# Designing an antibody Fv against a DUF2922 domain-containing protein

Target, a DUF2922 domain-containing protein from Clostridia: MKVLEMIFTNQQGKNVTIRVREPKEGLTKAEVDAVMNLIVTKNIFTSNGGDLVAVKGSRIVDRIVTEF

Starting Fv, with heavy chain (HC) and light chain (LC) each numbered sequentially: VH: QVQLVQSGAEVKKPGASVKVSCKASGYTFYSYFIHWVRQAPGQGLEWMGTILILLDLTNYAQKFQGRVSMTRDTSTSTVYMELSSLRYEDTAVYYCARELRQALTTSRNPPPAVIEYWGQGTLVTVSS VL: QSVLTQPASVSGSPGQSITISCTGTSSDVGRYKAVSWYQQHPGKAPKLMIYEDSKRASGVSSRFSGSKSGNTASLTISGLQAEDEADYYCFSEIKNLIAVFGGGTKLTVL

In silico complex, binder last:
């Protein structure tokens, strides 16, 4: 399963990672950056350490599980 | 309370297009997947596709690739489903539906797709 | 492309228990997939009954339970009542934001 991780800094200076399942193939850095800026400017998400105030980075994580 | 209110019934000719609207209220519009599901008379539920409002992230069932478009208008909190090149077999009730949980999460494992809230349905009839 | 297979119909008498099956592959119903169950009365939108294999939705009677073994999910209704007569669908997100409903099962209460 692929997960988009968007990493922000909150008002207390702590990292907050927001996750979304199954990002589309071909998702670009520009598209992700635009969304992350929207999350901050529209104050869509509030963490335990306050509002998100800055974008820190993003990544796609692909988890593969092999059962024995 | 979460509400999804759909546009009214439509009658279309084969080859035309239809655009069904779904106006959302009572929740944070940006952060949820919205699904579209149809049901032909006397038939089962058929999943058509989904959109995540914030990312304008869409995915469609293979059967509808090239004929369906799901869009949104954040200023009116409205999602649209447009189906083109209509055929008689496209006669169905079309539902919009919202997932139980937000797509945006701090959980290490994002929640799976679970549809909870349904619109009232929109009958689209394709006839000559 | 993937098909979730349900029996076309099941029936039971009031007070009995019945079970509706939903069978797919490991990528449809398997250990790492979450199955939901929906009830639909005629002319109504579907209603979520069970999600994540065994969790009851808010306001759903404890007479409804869900389970999964291998690649088969099951919905069990105990103490069957007349109002349980409806169509029942399983649902799973199989991959890459692609989801599927089962073919549906008509429950008749005799």
């Amino acid at each position: 399963m692929k997960v988009l991780e968007m990493i922000f800094t909150n008002q207390q200076g702590k990292n907050v990672t927001i996750r979304v399942r199954e990002p589309k193939e071909g998702l670009t850095k520009a598209e992700v950056d635009a969304v992350m800026n929207l999350i901050v400017t529209k104050n869509i998400f509030t963490s335990n350490g306050g509002d998100l105030v800055a974008v820190k980075g993003s990544r796609i994580v692909d988890r593969i599980v092999t059962e024995f | 309370q979460v509400q999804l209110v759909q546009s009214g019934a439509e009658v279309k000719k084969p080859g035309a297009s239809v655009k069904v609207s779904c106006k959302a209220s009572g929740y944070t519009f940006y952060s949820y997947f919205i699904h579209w599901v149809r049901q032909a008379p006397g038939q089962g539920l058929e999943w058509m596709g989904t959109i995540l409002i914030l990312l304008d992230l869409t995915n469609y069932a293979q059967k509808f690739q090239g004929r369906v478009s799901m869009t949104r208008d954040t200023s009116t909190s409205t999602v649209y489903m447009e189906l083109s090149s209509l055929r008689y077999e496209d006669t169905a009730v079309y539902y919009c539906a919202r997932e139980l949980r937000q797509a945006l999460t701090t959980s290490r494992n994002p929640p799976p797709a679970v549809i909870e809230y349904w619109g009232q349905g929109t009958l689209v009839t394709v006839s000559s | 492309q993937s098909v979730l297979t349900q029996p076309a119909s099941v029936s039971g008498s009031p007070g009995q228990s019945i079970t509706i099956s939903c069978t797919g592959t490991s990528s449809d119903v398997g250990r790492y997939k979450a199955v939901s169950w929906y009830q639909q009365h005629p002319g109504k939108a579907p209603k979520l009954m069970i999600y994540e294999d065994s969790k009851r939705a808010s306001g759903v009677s404890s007479r409804f339970s869900g389970s999964k073994s291998g690649n088969t999910a099951s919905l069990t209704i105990s103490g069957l009542q007349a109002e349980d007569e409806a169509d029942y669908y399983c649902f799973s997100e199989i991959k890459n934001l692609i989801a599927v409903f089962g073919g549906g099962t008509k429950l008749t209460v005799l």

All structures and binding effects described here are computed predictions, not measurements.

## 1. What does HC p.Leu104Asn/p.Thr106Ser/p.Arg108Gln do?

Result: Predicted affinity is far lower than for the starting Fv, which remains the parent sequence, the design on which new mutants are built. In the parent, HC Leu104 rests against target Ile18, HC Thr106 meets target Phe45 and makes a backbone hydrogen bond to target Arg19, and HC Arg108 lies near that same arginine.

The mutant cannot be placed reliably. Losing nonpolar surface may outweigh any relief of charge repulsion, but the three effects cannot be separated.

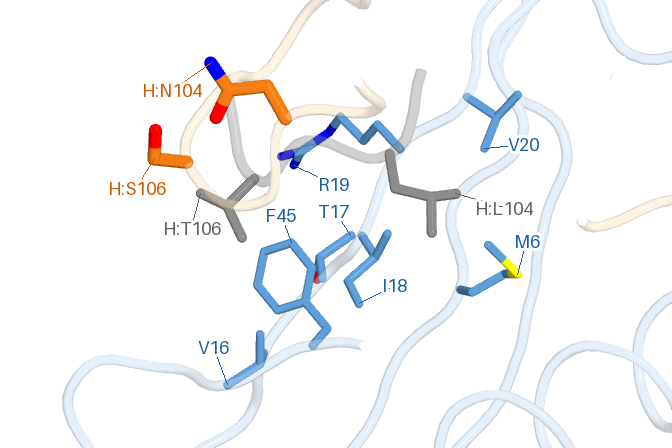
HC p.Leu104Asn/p.Thr106Ser laid onto the parent's pose near target Ile18, Arg19 and Phe45, with old side chains gray, new ones orange and target residues blue. Each close-up shows one of several predicted models, with close polar atoms joined by dashes; the text goes by what most predictions agree on, which may be fewer bonds.

## 2. How does HC p.Leu54Asp/p.Ala103Trp with LC p.Glu93Asp fare?

Result: The mutant ranks far lower and is dropped. In the parent, HC Leu54 covers Val35, Leu38 and Ile39 on a target helix, HC Ala103 grazes target Arg19 and Val20, and LC Glu93 forms a salt bridge with target Arg21.

No dependable model of the new complex emerges. Any replacement could be responsible: HC Asp54 brings charge to a hydrophobic patch, HC Trp103 adds considerable bulk, and LC Asp93 has a shorter reach.

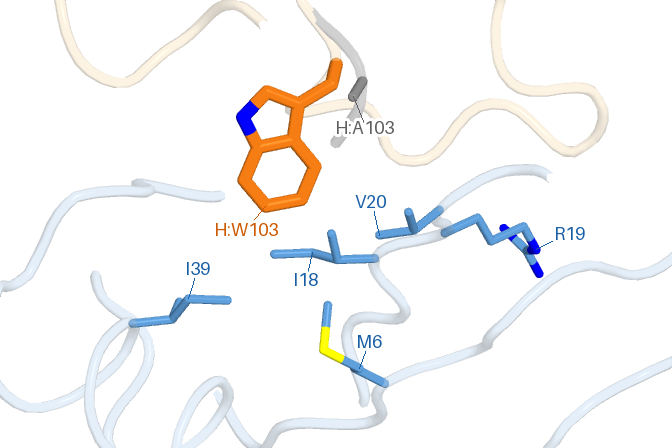
HC p.Ala103Trp with target Ile18, Arg19 and Val20.

## 3. What follows from HC p.Ala113Val?

Result: This replacement is predicted to impair binding greatly and is not kept. HC Ala113, in CDR-H3, only brushes target Arg21, and valine finds no lasting contact. Elsewhere, HC Ser107 loses its backbone hydrogen bond to target Arg19, and LC Tyr32 leaves target Val65. The branched side chain may act indirectly, by altering the loop's shape.

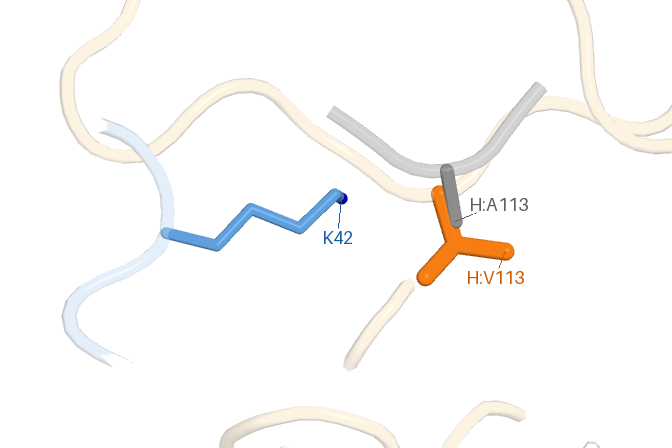
HC p.Ala113Val, with the old binder laid onto the new pose and target Lys42 drawn.

## 4. What is the effect of HC p.Thr28Asn/p.Leu55Phe?

Result: The pair is predicted to improve binding, and the mutant becomes the parent sequence. In CDR-H2, HC Leu55 contacts only target Val35, whereas phenylalanine also reaches Leu4, Met6 and Val20. In CDR-H1, HC Asn28 lightly touches target Ile44, where threonine has no steady partner. HC Pro110 also gains target Val20.

Fuller coverage of a hydrophobic patch by the aromatic ring is a plausible explanation, although neither replacement is tested alone.

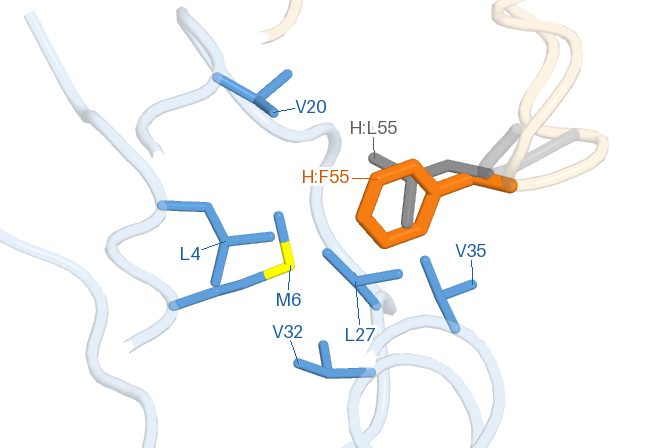
HC p.Leu55Phe among target Leu4, Met6, Val20 and Val35.

## 5. What happens with HC p.Phe55Leu/p.Leu104Lys?

Result: The combination is computed to be strongly unfavorable, so the parent stands. It removes the ring that meets target Leu4, Met6, Val20 and Val35, and puts a charge where HC Leu104 meets target Ile18 and Val20.

The mutant's position on the target is uncertain. Since the starting Fv accommodates HC Leu55, lysine at a nonpolar site is the likelier cause of that uncertainty.

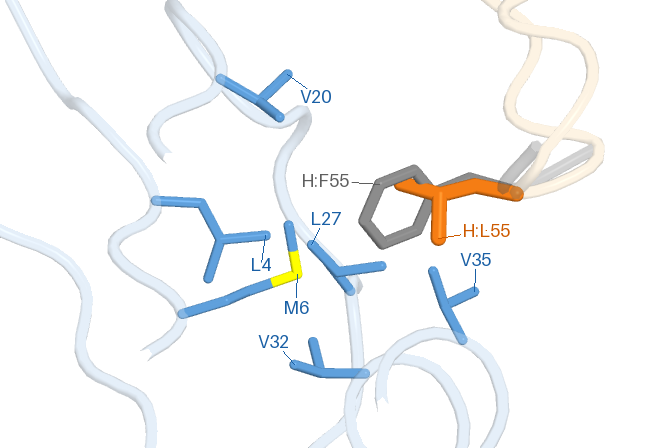
HC p.Phe55Leu laid onto the parent's pose, near target Leu4, Met6, Val20 and Val35.

## 6. How does HC p.Phe33Tyr compare?

Result: The replacement is predicted to be roughly neutral and is not adopted. Either ring at this CDR-H1 position lies against target Arg21. The added hydroxyl finds no new partner, and HC Pro110 loses target Val20 at little apparent cost.

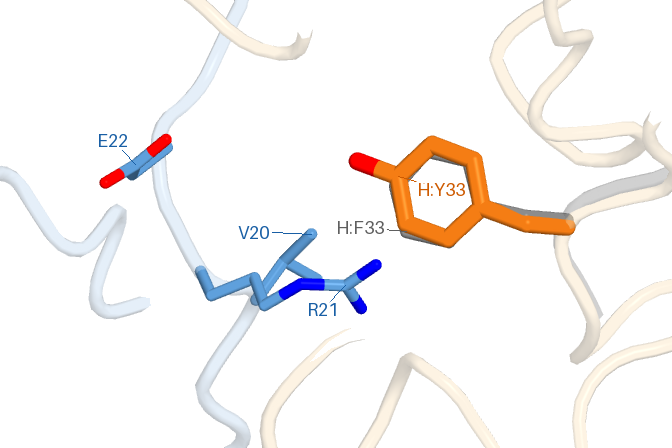
HC p.Phe33Tyr beside target Val20, Arg21 and Glu22.

## 7. What does HC p.Leu57Thr/p.Leu104Ile/p.Arg108Pro change?

Result: Predicted affinity is higher, and all three replacements enter the parent sequence. HC Thr57 keeps leucine's contact with target Lys24. HC Ile104 retains target Ile18 and exchanges Val20 for Phe45, while HC Pro108, like the arginine before it, only skims target Arg19.

Elsewhere, target Leu38 passes from HC Leu54 to HC Tyr30, HC Phe55 gains target Leu27, and HC Pro110 loses target Val20. Removing a positive charge near Arg19, stiffening CDR-H3 or refining the hydrophobic fit could each contribute.

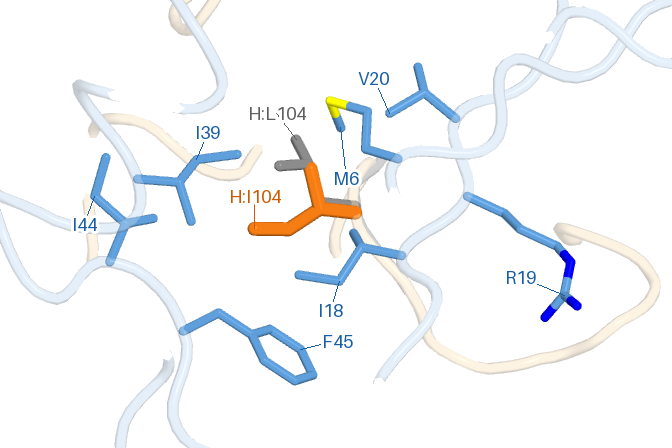
HC p.Leu104Ile with target Ile18, Val20 and Phe45.

## 8. Where does HC p.Phe33Leu/p.Phe55Trp rank?

Result: It ranks far lower than the parent sequence, which is retained. HC Leu33 keeps only a faint version of phenylalanine's contact with target Arg21. HC Trp55 reaches the same target residues as phenylalanine: Leu4, Met6, Leu27 and Val35.

HC Tyr30, Ile104 and Thr106 lose target Leu38, Ile18 and Phe45, respectively. Arg21 may prefer a flat aromatic neighbor, or the larger tryptophan may displace the surrounding loops.

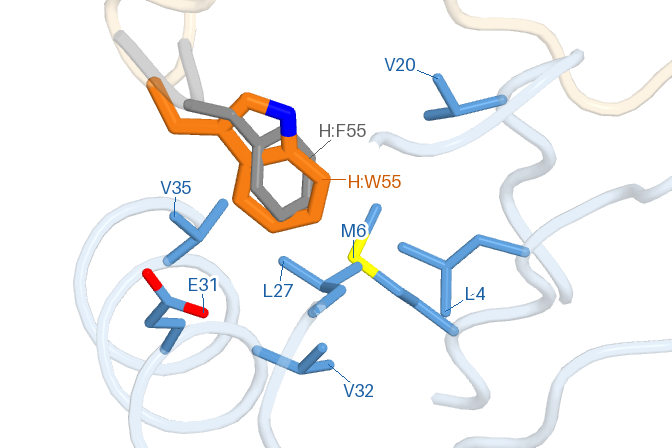
HC p.Phe55Trp among target Leu4, Met6, Leu27 and Val35.

## 9. What does HC p.Thr57Val do?

Result: Valine is predicted to be deleterious, so threonine stays. This CDR-H2 position keeps target Lys24 and adds Pro23, which HC Leu52 and Phe55 now also contact. However, HC Phe55 loses target Leu27, HC Tyr30 loses target Leu38, and target Phe45 passes from HC Thr106 to HC Leu54.

Exchanging a hydroxyl for a methyl appears to shift how the loops sit. New contacts need not mean a better fit.

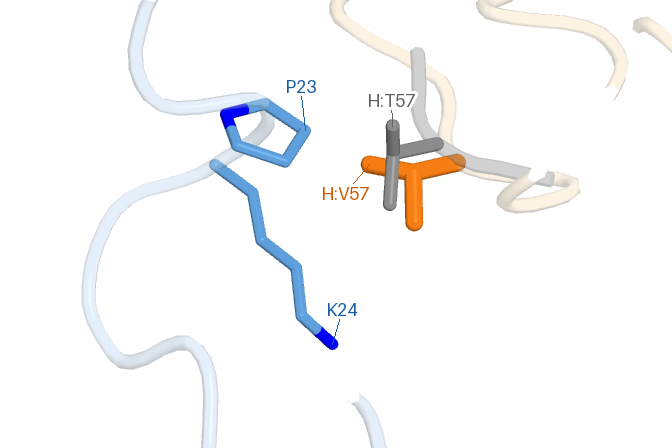
HC p.Thr57Val beside target Pro23 and Lys24.

## 10. How does HC p.Ala103Leu/p.Asn109Gly fare?

Result: These CDR-H3 replacements are predicted to impair binding severely and are discarded. HC Leu103 presses against target Val20, which alanine merely grazes. At HC position 109, a slight contact moves from target Arg63 to Arg19.

HC Thr105 and Thr106 lose their backbone hydrogen bonds to target Arg19, and Thr106 also loses target Phe45. Gains elsewhere, including a backbone hydrogen bond from HC Pro108 to target Arg19, apparently do not compensate. Leucine's bulk or glycine's flexibility may pull the loop off the target strand.

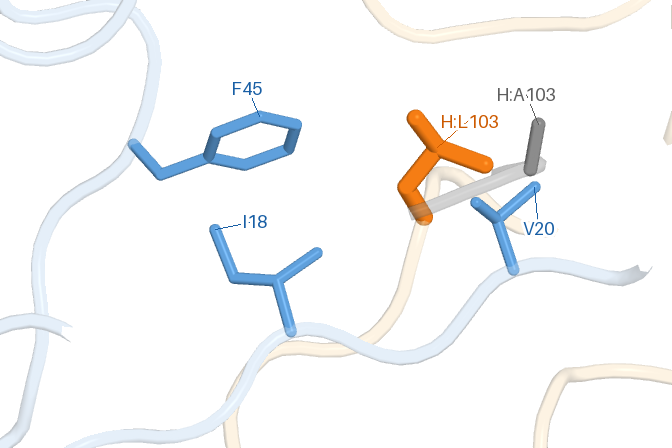
HC p.Ala103Leu with target Ile18, Val20 and Phe45.

## 11. What follows from HC p.Ile104Glu with LC p.Tyr32Arg?

Result: Predicted affinity is lower, and the parent is unchanged. HC Glu104 keeps target Ile18 and Phe45 and adds Val20, but placing a carboxylate among them is probably costly. In CDR-L1, LC Arg32 meets target Val65 and loses tyrosine's hydrogen bond and packing with Glu67, forming no salt bridge despite the opposite charges.

New contacts from HC Phe55, Thr57 and Asn59 to target Pro23 do not appear to make up the difference.

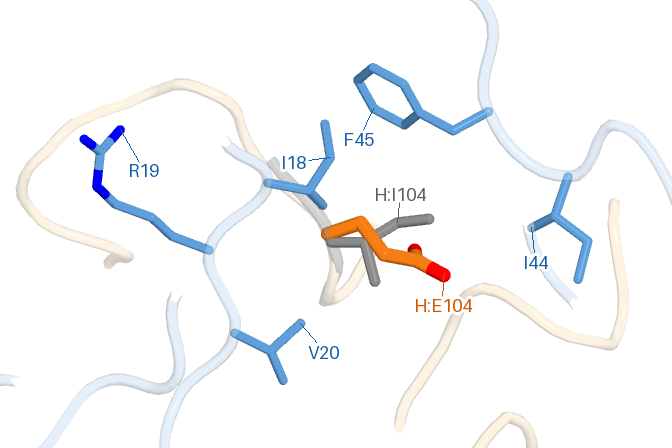
HC p.Ile104Glu among target Ile18, Val20 and Phe45.

## 12. What is the effect of HC p.Pro112Asn?

Result: The mutant ranks about the same, and the parent keeps proline. Both residues make only glancing contact with target Arg21, suggesting that this CDR-H3 position does not depend on proline's rigidity.

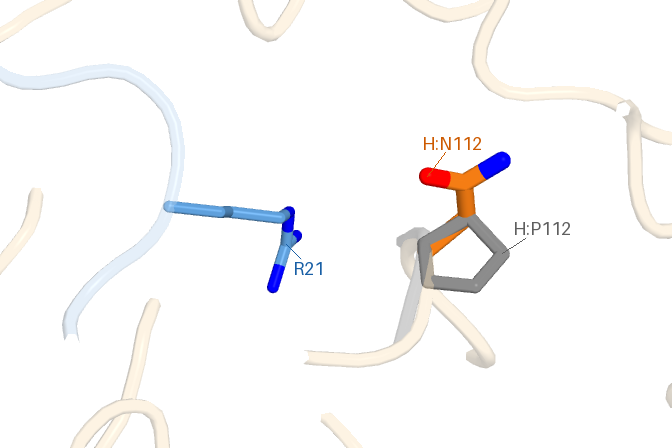
HC p.Pro112Asn near target Arg21.

## 13. How does HC p.Asn28Ser/p.Ala103Asn with LC p.Tyr32Phe compare?

Result: The set is computed to be unfavorable and is not carried forward. HC Ser28 loses asparagine's hydrogen bond to the backbone of target Ile44. LC Phe32 stays against target Glu67 but lacks the hydroxyl to bond with it. HC Asn103 adds only a light touch on target Arg21.

HC Ser31 and Phe55 gain contacts, while HC Tyr30, Phe33 and Ile104 lose some. The missing hydrogen bonds may explain the decline, though no replacement is isolated.

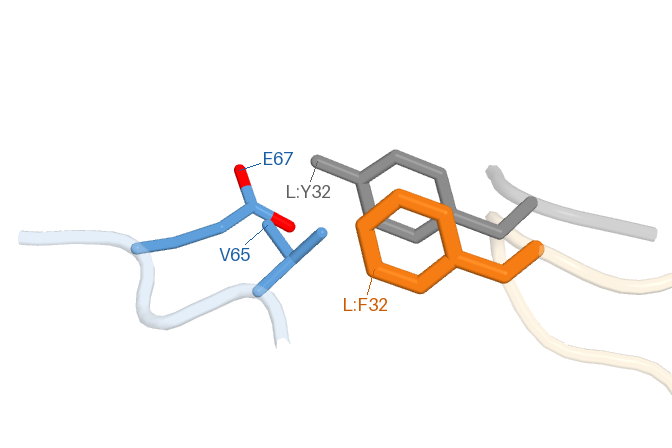
LC p.Tyr32Phe beside target Val65 and Glu67.

## 14. What happens with HC p.Thr105Asn?

Result: Predicted affinity is much lower, so threonine remains. The main-chain hydrogen bond with target Arg19 survives, but both HC position 105 and HC Pro110 stop packing against that residue. HC Thr106 also loses target Phe45, and HC Tyr30 loses target Leu38. Beta-branched threonine favors an extended backbone and may help hold CDR-H3 along the target strand.

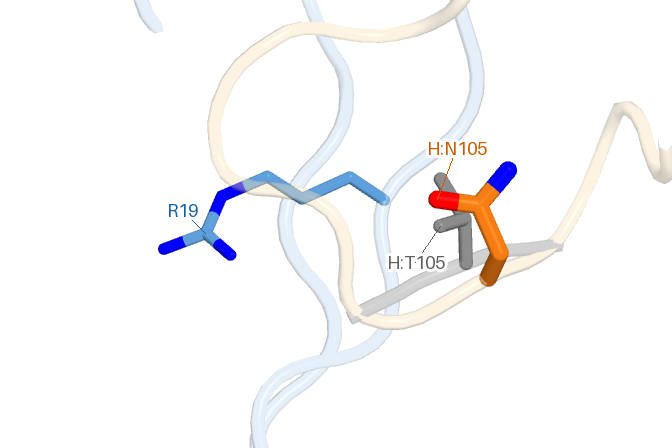
HC p.Thr105Asn next to target Arg19.

## 15. Where does HC p.Ala103Thr rank?

Result: It ranks lower and is set aside. Alanine brushes target Arg19 and Val20, whereas threonine leans on Arg21, whose salt bridge with LC Glu93 disappears. Target Phe45 passes from HC Thr106 to HC Leu54, and HC Tyr30 loses target Leu38. Even modest extra bulk here seems to disturb neighboring interactions.

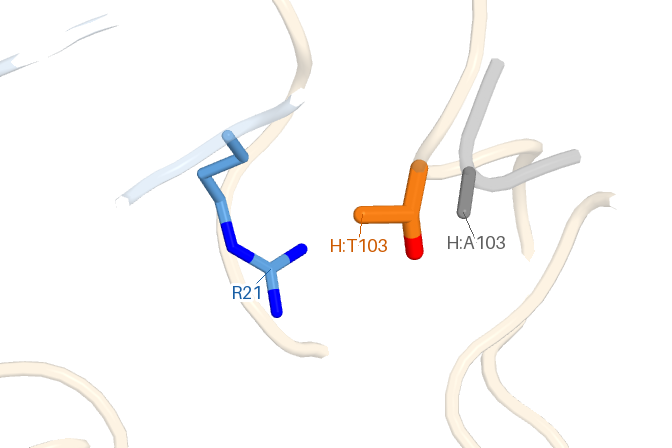
HC p.Ala103Thr next to target Arg21.

## 16. What does HC p.Ser31Leu change?

Result: Leucine is predicted to be beneficial and joins the parent sequence. In CDR-H1, HC Ser31 scarcely reaches target Ile44, while leucine settles against both Ile44 and Phe45. Covering this hydrophobic target loop probably outweighs the lost contact between HC Tyr30 and target Leu38.

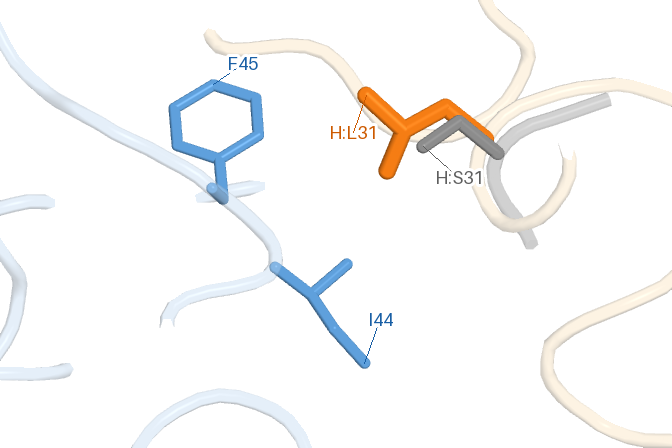
HC p.Ser31Leu beside target Ile44 and Phe45.

## What this target wants from a binder

Mutant 16 is the best design overall, carrying HC p.Thr28Asn/p.Ser31Leu/p.Leu55Phe/p.Leu57Thr/p.Leu104Ile/p.Arg108Pro. It ranks far higher than the starting Fv, and its interface is modelled with confidence.

Final sequence: VH: QVQLVQSGAEVKKPGASVKVSCKASGYNFYLYFIHWVRQAPGQGLEWMGTILILFDTTNYAQKFQGRVSMTRDTSTSTVYMELSSLRYEDTAVYYCARELRQAITTSPNPPPAVIEYWGQGTLVTVSS VL: QSVLTQPASVSGSPGQSITISCTGTSSDVGRYKAVSWYQQHPGKAPKLMIYEDSKRASGVSSRFSGSKSGNTASLTISGLQAEDEADYYCFSEIKNLIAVFGGGTKLTVL

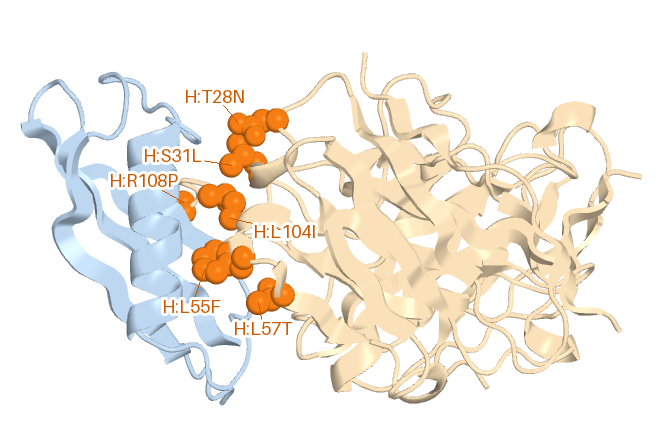
The whole final complex, with the target pale blue, the binder pale orange and side chains that differ from the start as orange spheres.

The predictions favor nonpolar side chains over the target's hydrophobic surface. HC Phe55 covers target Leu4, Met6, Leu27 and Val35, and HC Leu54 meets target Val35 and Ile39. HC Ile104 lies against target Ile18 and Phe45, and HC Leu31 against target Ile44 and Phe45. Of the retained replacements, only HC Leu31 has a predicted benefit shown in isolation.

They also favor a CDR-H3 that follows the target strand, with HC Thr105 and Thr106 hydrogen bonding through their backbones to target Arg19 and an uncharged HC Pro108 nearby. Target Arg21 is held by acidic HC Glu99 and LC Glu93 and an aromatic ring at HC position 33. HC Asn28 and LC Tyr32 supply hydrogen bonds to target Ile44 and Glu67, respectively, and LC Arg31 forms a salt bridge with Glu67. At HC position 57, threonine is preferred to valine.

Single replacements argue against enlarging HC Ala103 or Ala113 and against asparagine at HC position 105. With less certainty, because the changes come in groups, the predictions also disfavor charged or polar residues at HC positions 54 and 104, tryptophan at HC position 55, and loss of the ring at HC position 33.